The target is the bacterial UPF0235 protein KKG35_11820: MPYLSAGGDNAVLLEIYVQPKSSKNRVCGIHNRMLKIAITAPPVDGKANSQITAFLAKLFRVPKSAVTLVSGLQGRTKKVSVSGINLEQARAVLSTIL

The starting minibinder is: SIEEKQEFLLNSKNASAYVRLVKMLFESGRRFSRGELERMVRARVPTASDRFVNIMVEVLLQIQRELAQQ

Predicted structure:
């Protein structure tokens, strides 16, 4: 999983590619070695980013505050830190949906 | 570029300090001066070089600017 790495103690780092203005929020698969995520929000700053953090928090069953956009606030390619999980837990979640 | 500096920070041994400071920017609701951010970085990474501190502060200032535009 090239898009998934350790993010320090009890955290992971995700590299994602965001497809905005989709019909529903979902994991679409792999795009250019990144986790492709569809989001219903338009590509207007703040709205898409808020949906991304909420979607990932629900996916990994962590609080929304555990999900931090650490790179790519203005772009479709983003790096995201998810605290409260480790690599094994994150791989288990992603393996059930990919 | 900013993206290259962010990648450098995320691949460093101090990535967790970077993530914590980014989270603080999202949660605080205020803007911090360059001097305030530098003090915060130095407190969390006291052994870091001046160059490393300056890179992290530059990236944090850019994230803060981007958040203000939302």
């Amino acid at each position: 999983m090239p898009y998934l790495s350790a993010g320090g103690d009890n955290a992971v780092l995700l590299e994602i590619y965001v497809q905005p203005k989709s019909s529903k929020n979902r994991v679409c698969g792999i795009h250019n070695r990144m986790l492709k995520i569809a989001i219903t929000a338009p590509p207007v700053d703040g709205k898409a980013n808020s949906q991304i953090t909420a979607f990932l928090a629900k996916l990994f069953r962590v609080p929304k505050s555990a999900v931090t956009l650490v790179s790519g606030l203005q772009g479709r390619t983003k790096k995201v830190s998810v605290s409260g999980i480790n690599l094994e837990q994150a791989r288990a979640v992603l393996s059930t949906i990919l | 570029s900013i993206e290259e500096k962010q990648e450098f920070l995320l691949n460093s041994k101090n990535a967790s300090a970077y993530v914590r400071l980014v989270k603080m920017l999202f949660e605080s609701g205020r803007r911090f001066s360059r001097g305030e951010l530098e003090r915060m970085v130095r407190a969390r990474v006291p052994t870091a070089s001046d160059r490393f501190v300056n890179i992290m502060v530059e990236v944090l200032l850019q994230i803060q600017r981007e958040l203000a535009q939302q």

All structures and binding effects here are model predictions, and experiments might show something different.

## Step 1: L67E

Binder L67, in helix 4, rests against target L73. True or false: L67E would boost predicted affinity.

False; predicted affinity falls sharply, and no reliable bound arrangement emerges. A charged carboxylate is probably a poor partner for the greasy leucine.

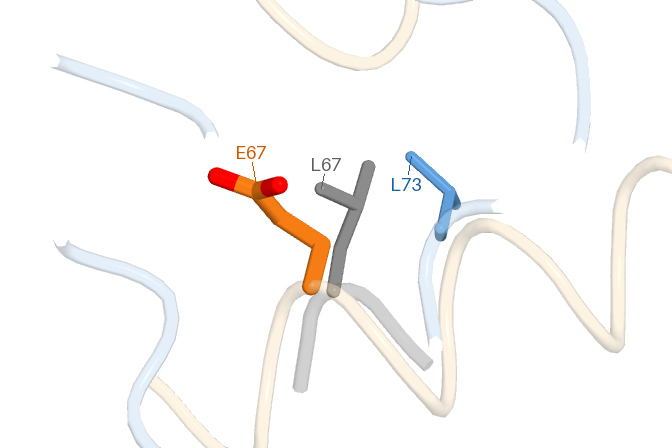
L67E beside target L73, with the old side chain gray, the new one orange and target residues blue. Here and below, any dashes link polar atoms that lie close in one sampled model; only those that persist from model to model count as bonds in the text.

## Step 2: Q6E+L10M+Y18F

In binder helix 1, Q6 hydrogen-bonds to target S71 and the V70 backbone, while L10 touches target L13 and V70. Y18, in helix 2, also bonds to that backbone. Does Q6E+L10M+Y18F raise, lower or preserve binding?

It greatly lowers predicted binding, leaving the binder's placement uncertain. Losing the hydrogen-bond donors of Q6 and Y18 may contribute, but no single mutation can be blamed.

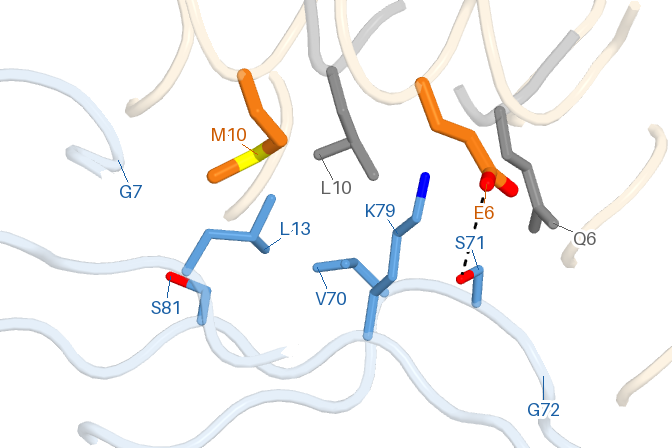
Q6E and L10M with target residues including L13, V70, S71 and K79.

## Step 3: E27T

Binder E27, in helix 2, only grazes target S65. Does E27T make the binder stick better?

No, predicted binding worsens. T27 makes no lasting contact. Binder K23 gains contact with target T68 but loses its hydrogen bond to the S65 backbone, and binder Q6 loses its bond to target S71. Threonine suits helices poorly, which might explain the shifts.

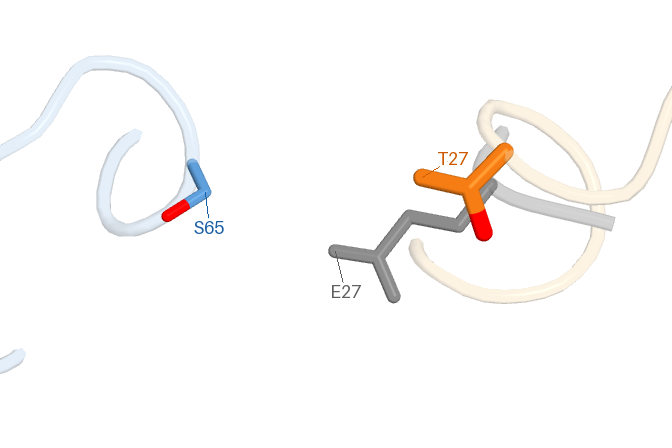
E27T near target S65.

## Step 4: I63Y

Binder I63, in helix 4, just brushes target V70 and L73. Can I order I63Y without worrying about losing binding?

Yes, binding is predicted to improve, and I63Y is carried forward. Y63 lies against target L69, V70 and L73 and hydrogen-bonds to the L69 backbone. Binder Q70 gains a bond to target N49, while binder Q6 lets go of target S71 and binder Y18 loses its backbone bond. The longer side chain probably fills space that isoleucine leaves open.

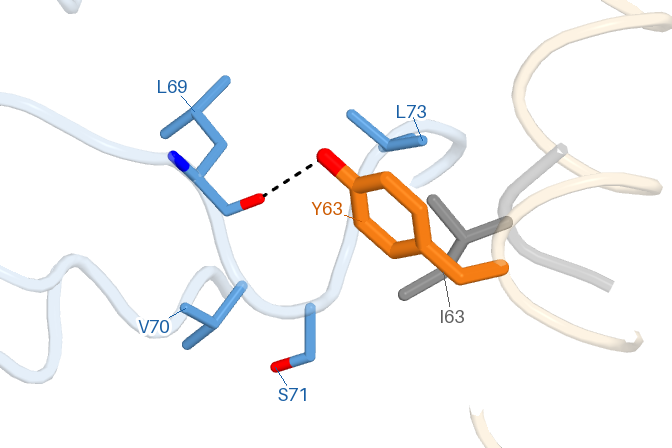
I63Y with target L69, V70, S71 and L73.

## Step 5: N11R

Binder N11, in helix 1, has no persistent contact with the target. Is the binder worse after N11R than the best design so far?

No, it is predicted to bind better, so N11R stays. R11 makes no lasting contact either, so contacts do not explain the gain. Arginine's greater preference for helices is one possibility.

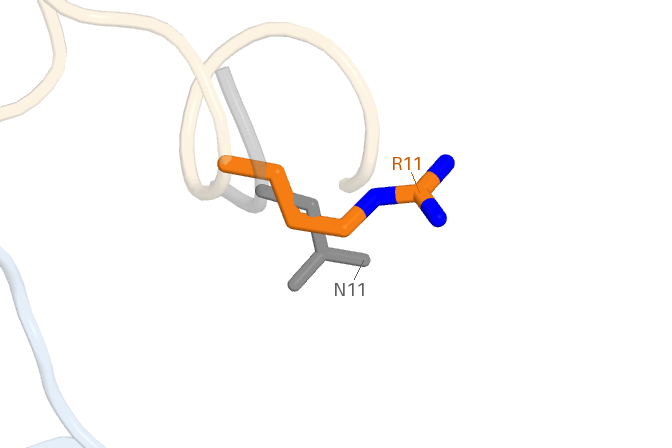
N11R, with no target residue close enough to draw.

## Step 6: T47K

Binder T47 sits in a loop, clear of the target. True or false: T47K would boost predicted affinity.

False; computed affinity stays about level, and T47 is retained. The lysine also stays out of contact, which probably leaves its charge little to act on.

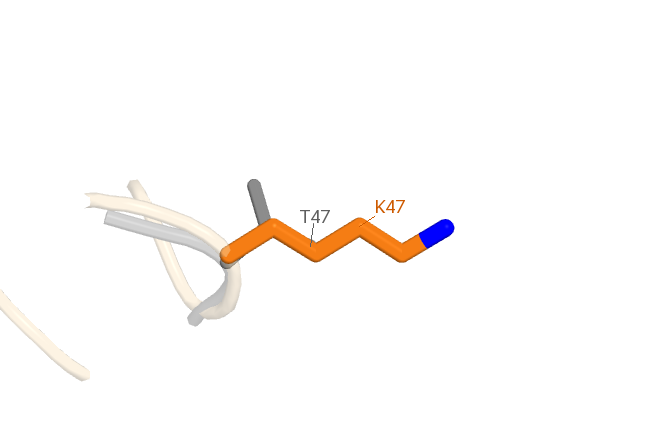
T47K, with no target residue within drawing range.

## Step 7: Y63F

Binder Y63 touches target L69, V70 and L73 and bonds to the L69 backbone. Consider Y63F: does it raise, lower or preserve binding?

It lowers predicted binding. F63 still meets target V70 and L73 but loses both the bond and the contact with L69, which binder F26 now touches. Since the mutation removes only a hydroxyl, that group probably anchors the ring to the strand.

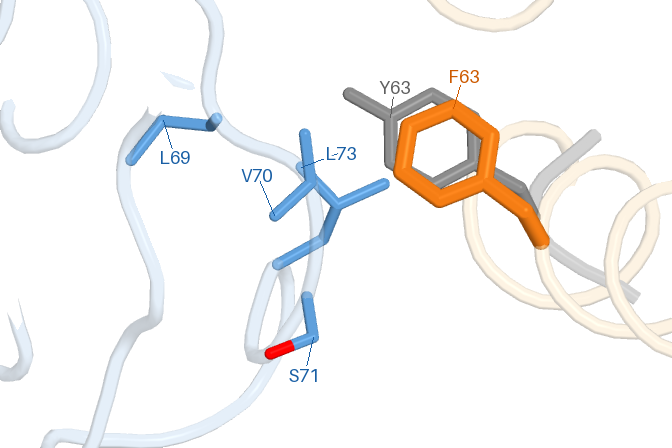
Y63F with target L69, V70, S71 and L73.

## Step 8: V22F

Binder V22, in helix 2, nestles against target strand residues T68 and V70. Would V22F tighten the binder's grip?

No, predicted binding is far worse, and the model cannot settle on a complex. The rigid ring is probably too bulky for this spot.

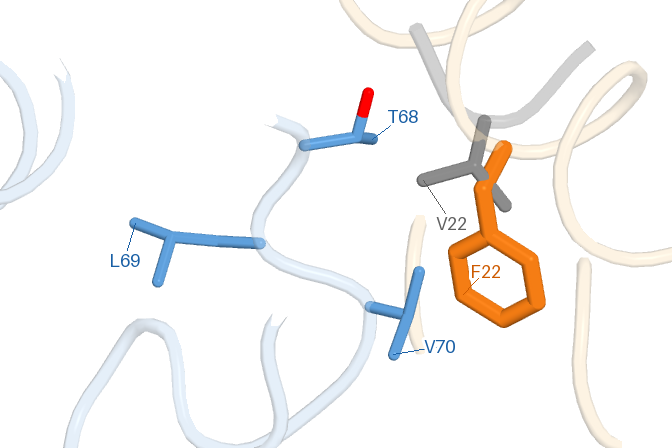
V22F facing target T68, L69 and V70.

## Step 9: Q69K

Binder Q69, near the end of helix 4, skims target Q74. Can I order Q69K without risking binding?

Yes, predicted binding holds steady, though the mutation is not adopted. K69 leans more fully on target Q74, but this contact with a polar loop residue apparently adds little.

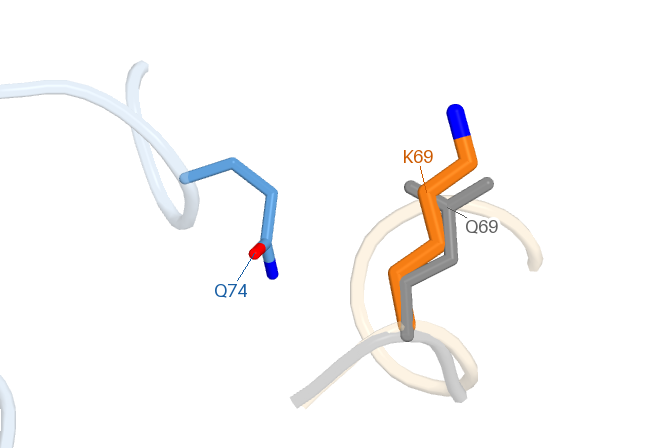
Q69K beside target Q74.

## Step 10: K13R+V22L+F26Q

Binder K13 lies in a loop without lasting target contact. In helix 2, V22 touches target T68 and V70, and F26 touches target L73. Does K13R+V22L+F26Q give a worse binder than the best design so far?

No, it is predicted to bind better, and all three mutations are kept. L22 touches target V70, while R13 and Q26 make no stable contact. Binder K23 now meets target T68 and hydrogen-bonds to the target V67 backbone. Binder Q6 loses its bond to target V70, and binder Y63 lies less closely against target L69 while keeping its bond. Helix 2 may sit better, but the credit cannot be divided among the mutations.

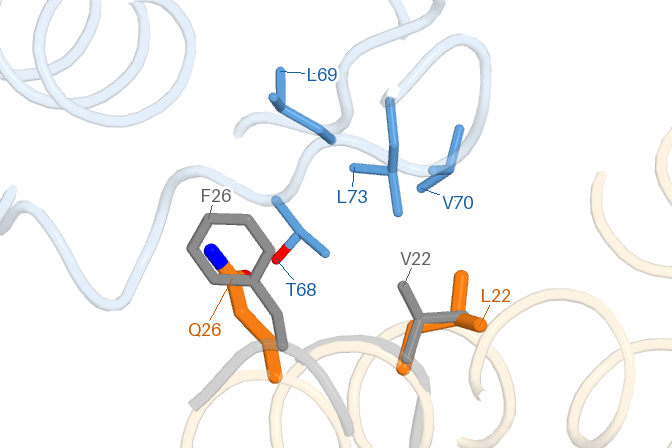
V22L and F26Q with target T68, L69, V70 and L73.

## Step 11: Q70H

Binder Q70, the last residue, hydrogen-bonds to target N49. True or false: Q70H would boost predicted affinity.

False; predicted affinity goes down. H70 holds no lasting contact, perhaps because its ring cannot match the reach and geometry of glutamine's flexible amide.

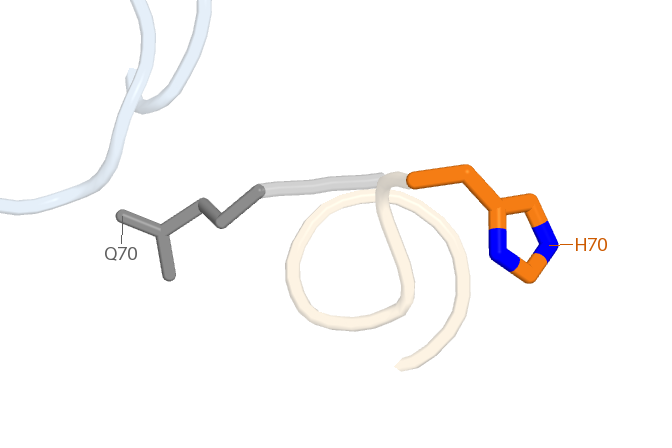
Q70H, with the old binder overlaid on the new pose and no target residue near enough to draw.

## Step 12: L10K

Binder L10 lies against target L13 and V70. Does L10K raise, lower or preserve binding?

It lowers predicted binding steeply. K10 keeps target L13 but loses V70 and approaches target K79. Binder K23 also slips from target V67 and T68 back to the S65 backbone. Repulsion between like charges and poorer hydrophobic cover are the likely causes.

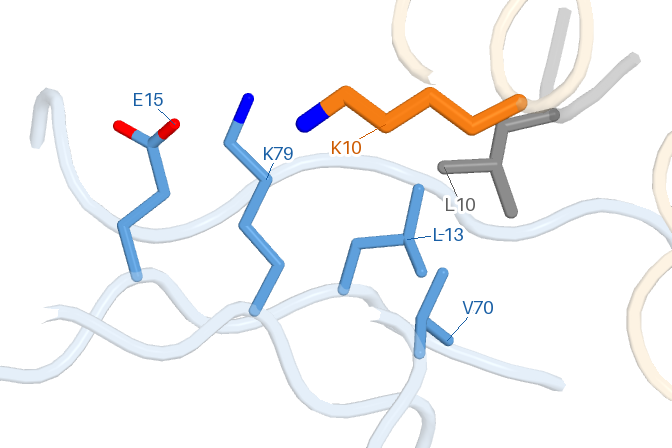
L10K among target L13, E15, V70 and K79.

## Step 13: E66S

Binder E66, in helix 4, hydrogen-bonds through its backbone to target Q74. Does E66S help the binder stick?

No, predicted binding stays roughly where it was, and E66 remains. S66 makes the same backbone bond, which suggests that the side chain matters little.

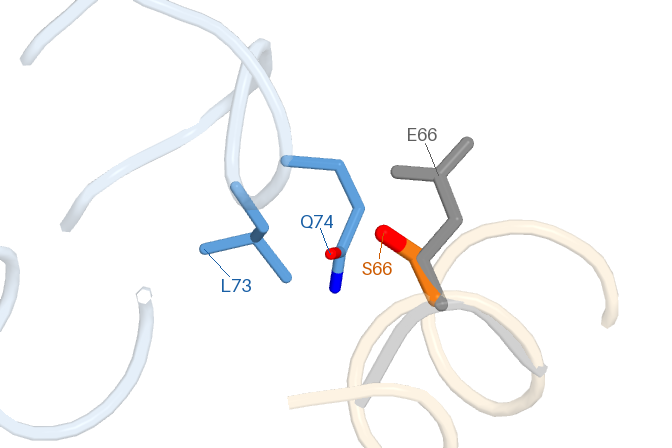
E66S near target L73 and Q74.

## Step 14: L22R

Binder L22 rests against target V70. Is L22R safe to order if I want to keep binding?

No, predicted binding drops heavily, with no dependable bound structure. Arginine probably forces a long, charged side chain into a snug, largely nonpolar space.

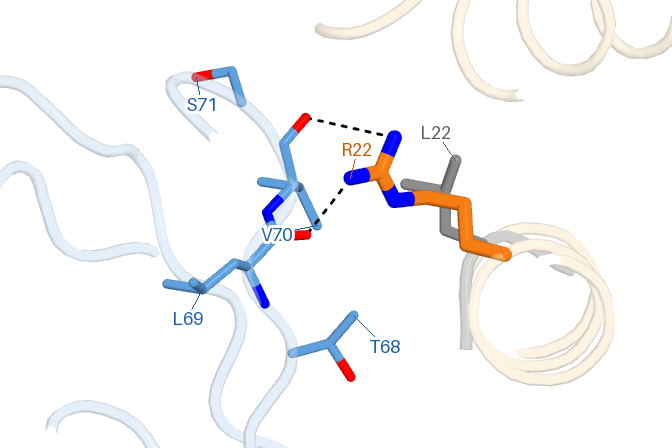
L22R facing target T68, L69, V70 and S71.

## Step 15: L22F

Binder L22 again starts out against target V70. Is the binder worse after L22F than the best design so far?

Yes, it is predicted to bind much worse. F22 still touches target V70, and binder Q6 and Q26 gain bonds to the target backbone. However, binder K23 loses target V67 and T68, and binder Y63 loses its bond to target L69. Consistent with step 8, the ring seems to wedge the binder out of position.

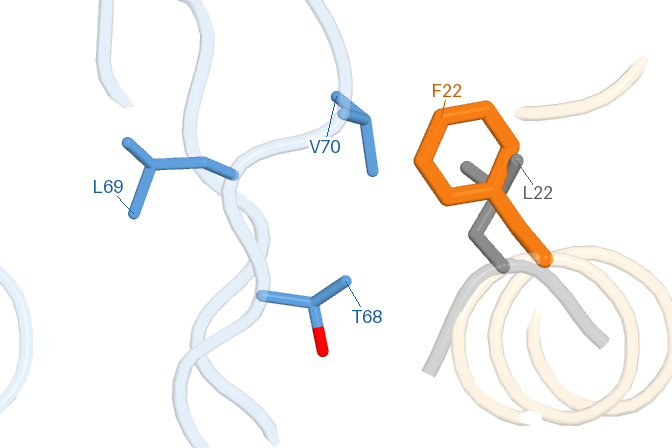
L22F against target T68, L69 and V70.

## Step 16: Y63R

Binder Y63 bonds to the target L69 backbone and covers target V70 and L73. True or false: Y63R would boost predicted affinity.

False; predicted affinity plunges. R63 bonds instead to target S71 and the V70 backbone, and binder E3 and Q6 also bond to S71. The ring's hydrophobic contacts vanish, as does the bond from binder Q70 to target N49. The new polar contacts apparently cannot replace them.

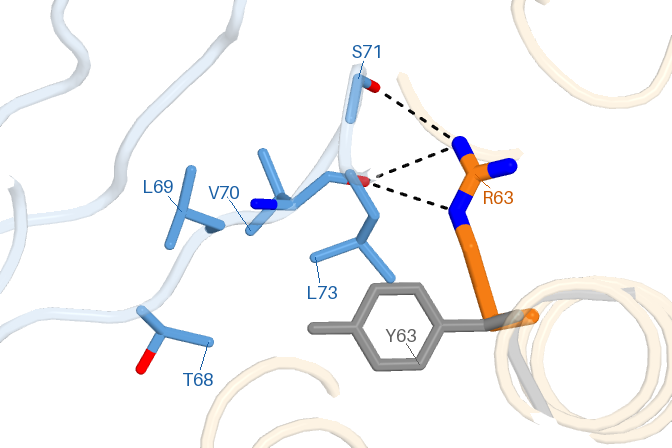
Y63R with target T68, L69, V70, S71 and L73.

## What this target wants

The best design overall comes from step 10 and carries N11R+K13R+V22L+F26Q+I63Y. It is predicted to bind far better than the start, with a confidently modelled interface.

Its sequence is: SIEEKQEFLLRSRNASAYVRLLKMLQESGRRFSRGELERMVRARVPTASDRFVNIMVEVLLQYQRELAQQ

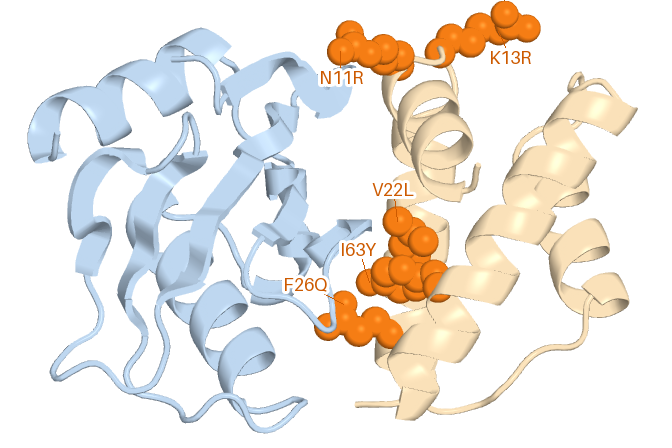
The final complex, with the target pale blue, the binder pale orange and side chains that differ from the start as orange spheres.

The predictions favor hydrophobic cover over target L13, V70 and L73. That means leucine at binder positions 10 and 67, a modest aliphatic side chain such as leucine or valine at 22, and tyrosine at 63, whose hydroxyl reaches the target L69 backbone.

Around this core, the models favor glutamine at binder position 70 for its bond to target N49. In the final model, binder K23 bonds to the target V67 backbone, binder E7 forms a salt bridge with target K79, and binder V19 touches target T68 and S81, though these three positions are never mutated. Arginine is favored at binder position 11 without a contact to explain it, while 47, 66 and 69 tolerate the substitutions tried.

The predictions argue against threonine at binder position 27, histidine at 70 and phenylalanine at 63, and most strongly against a bulky ring at 22 or a charge at 10, 22, 63 or 67.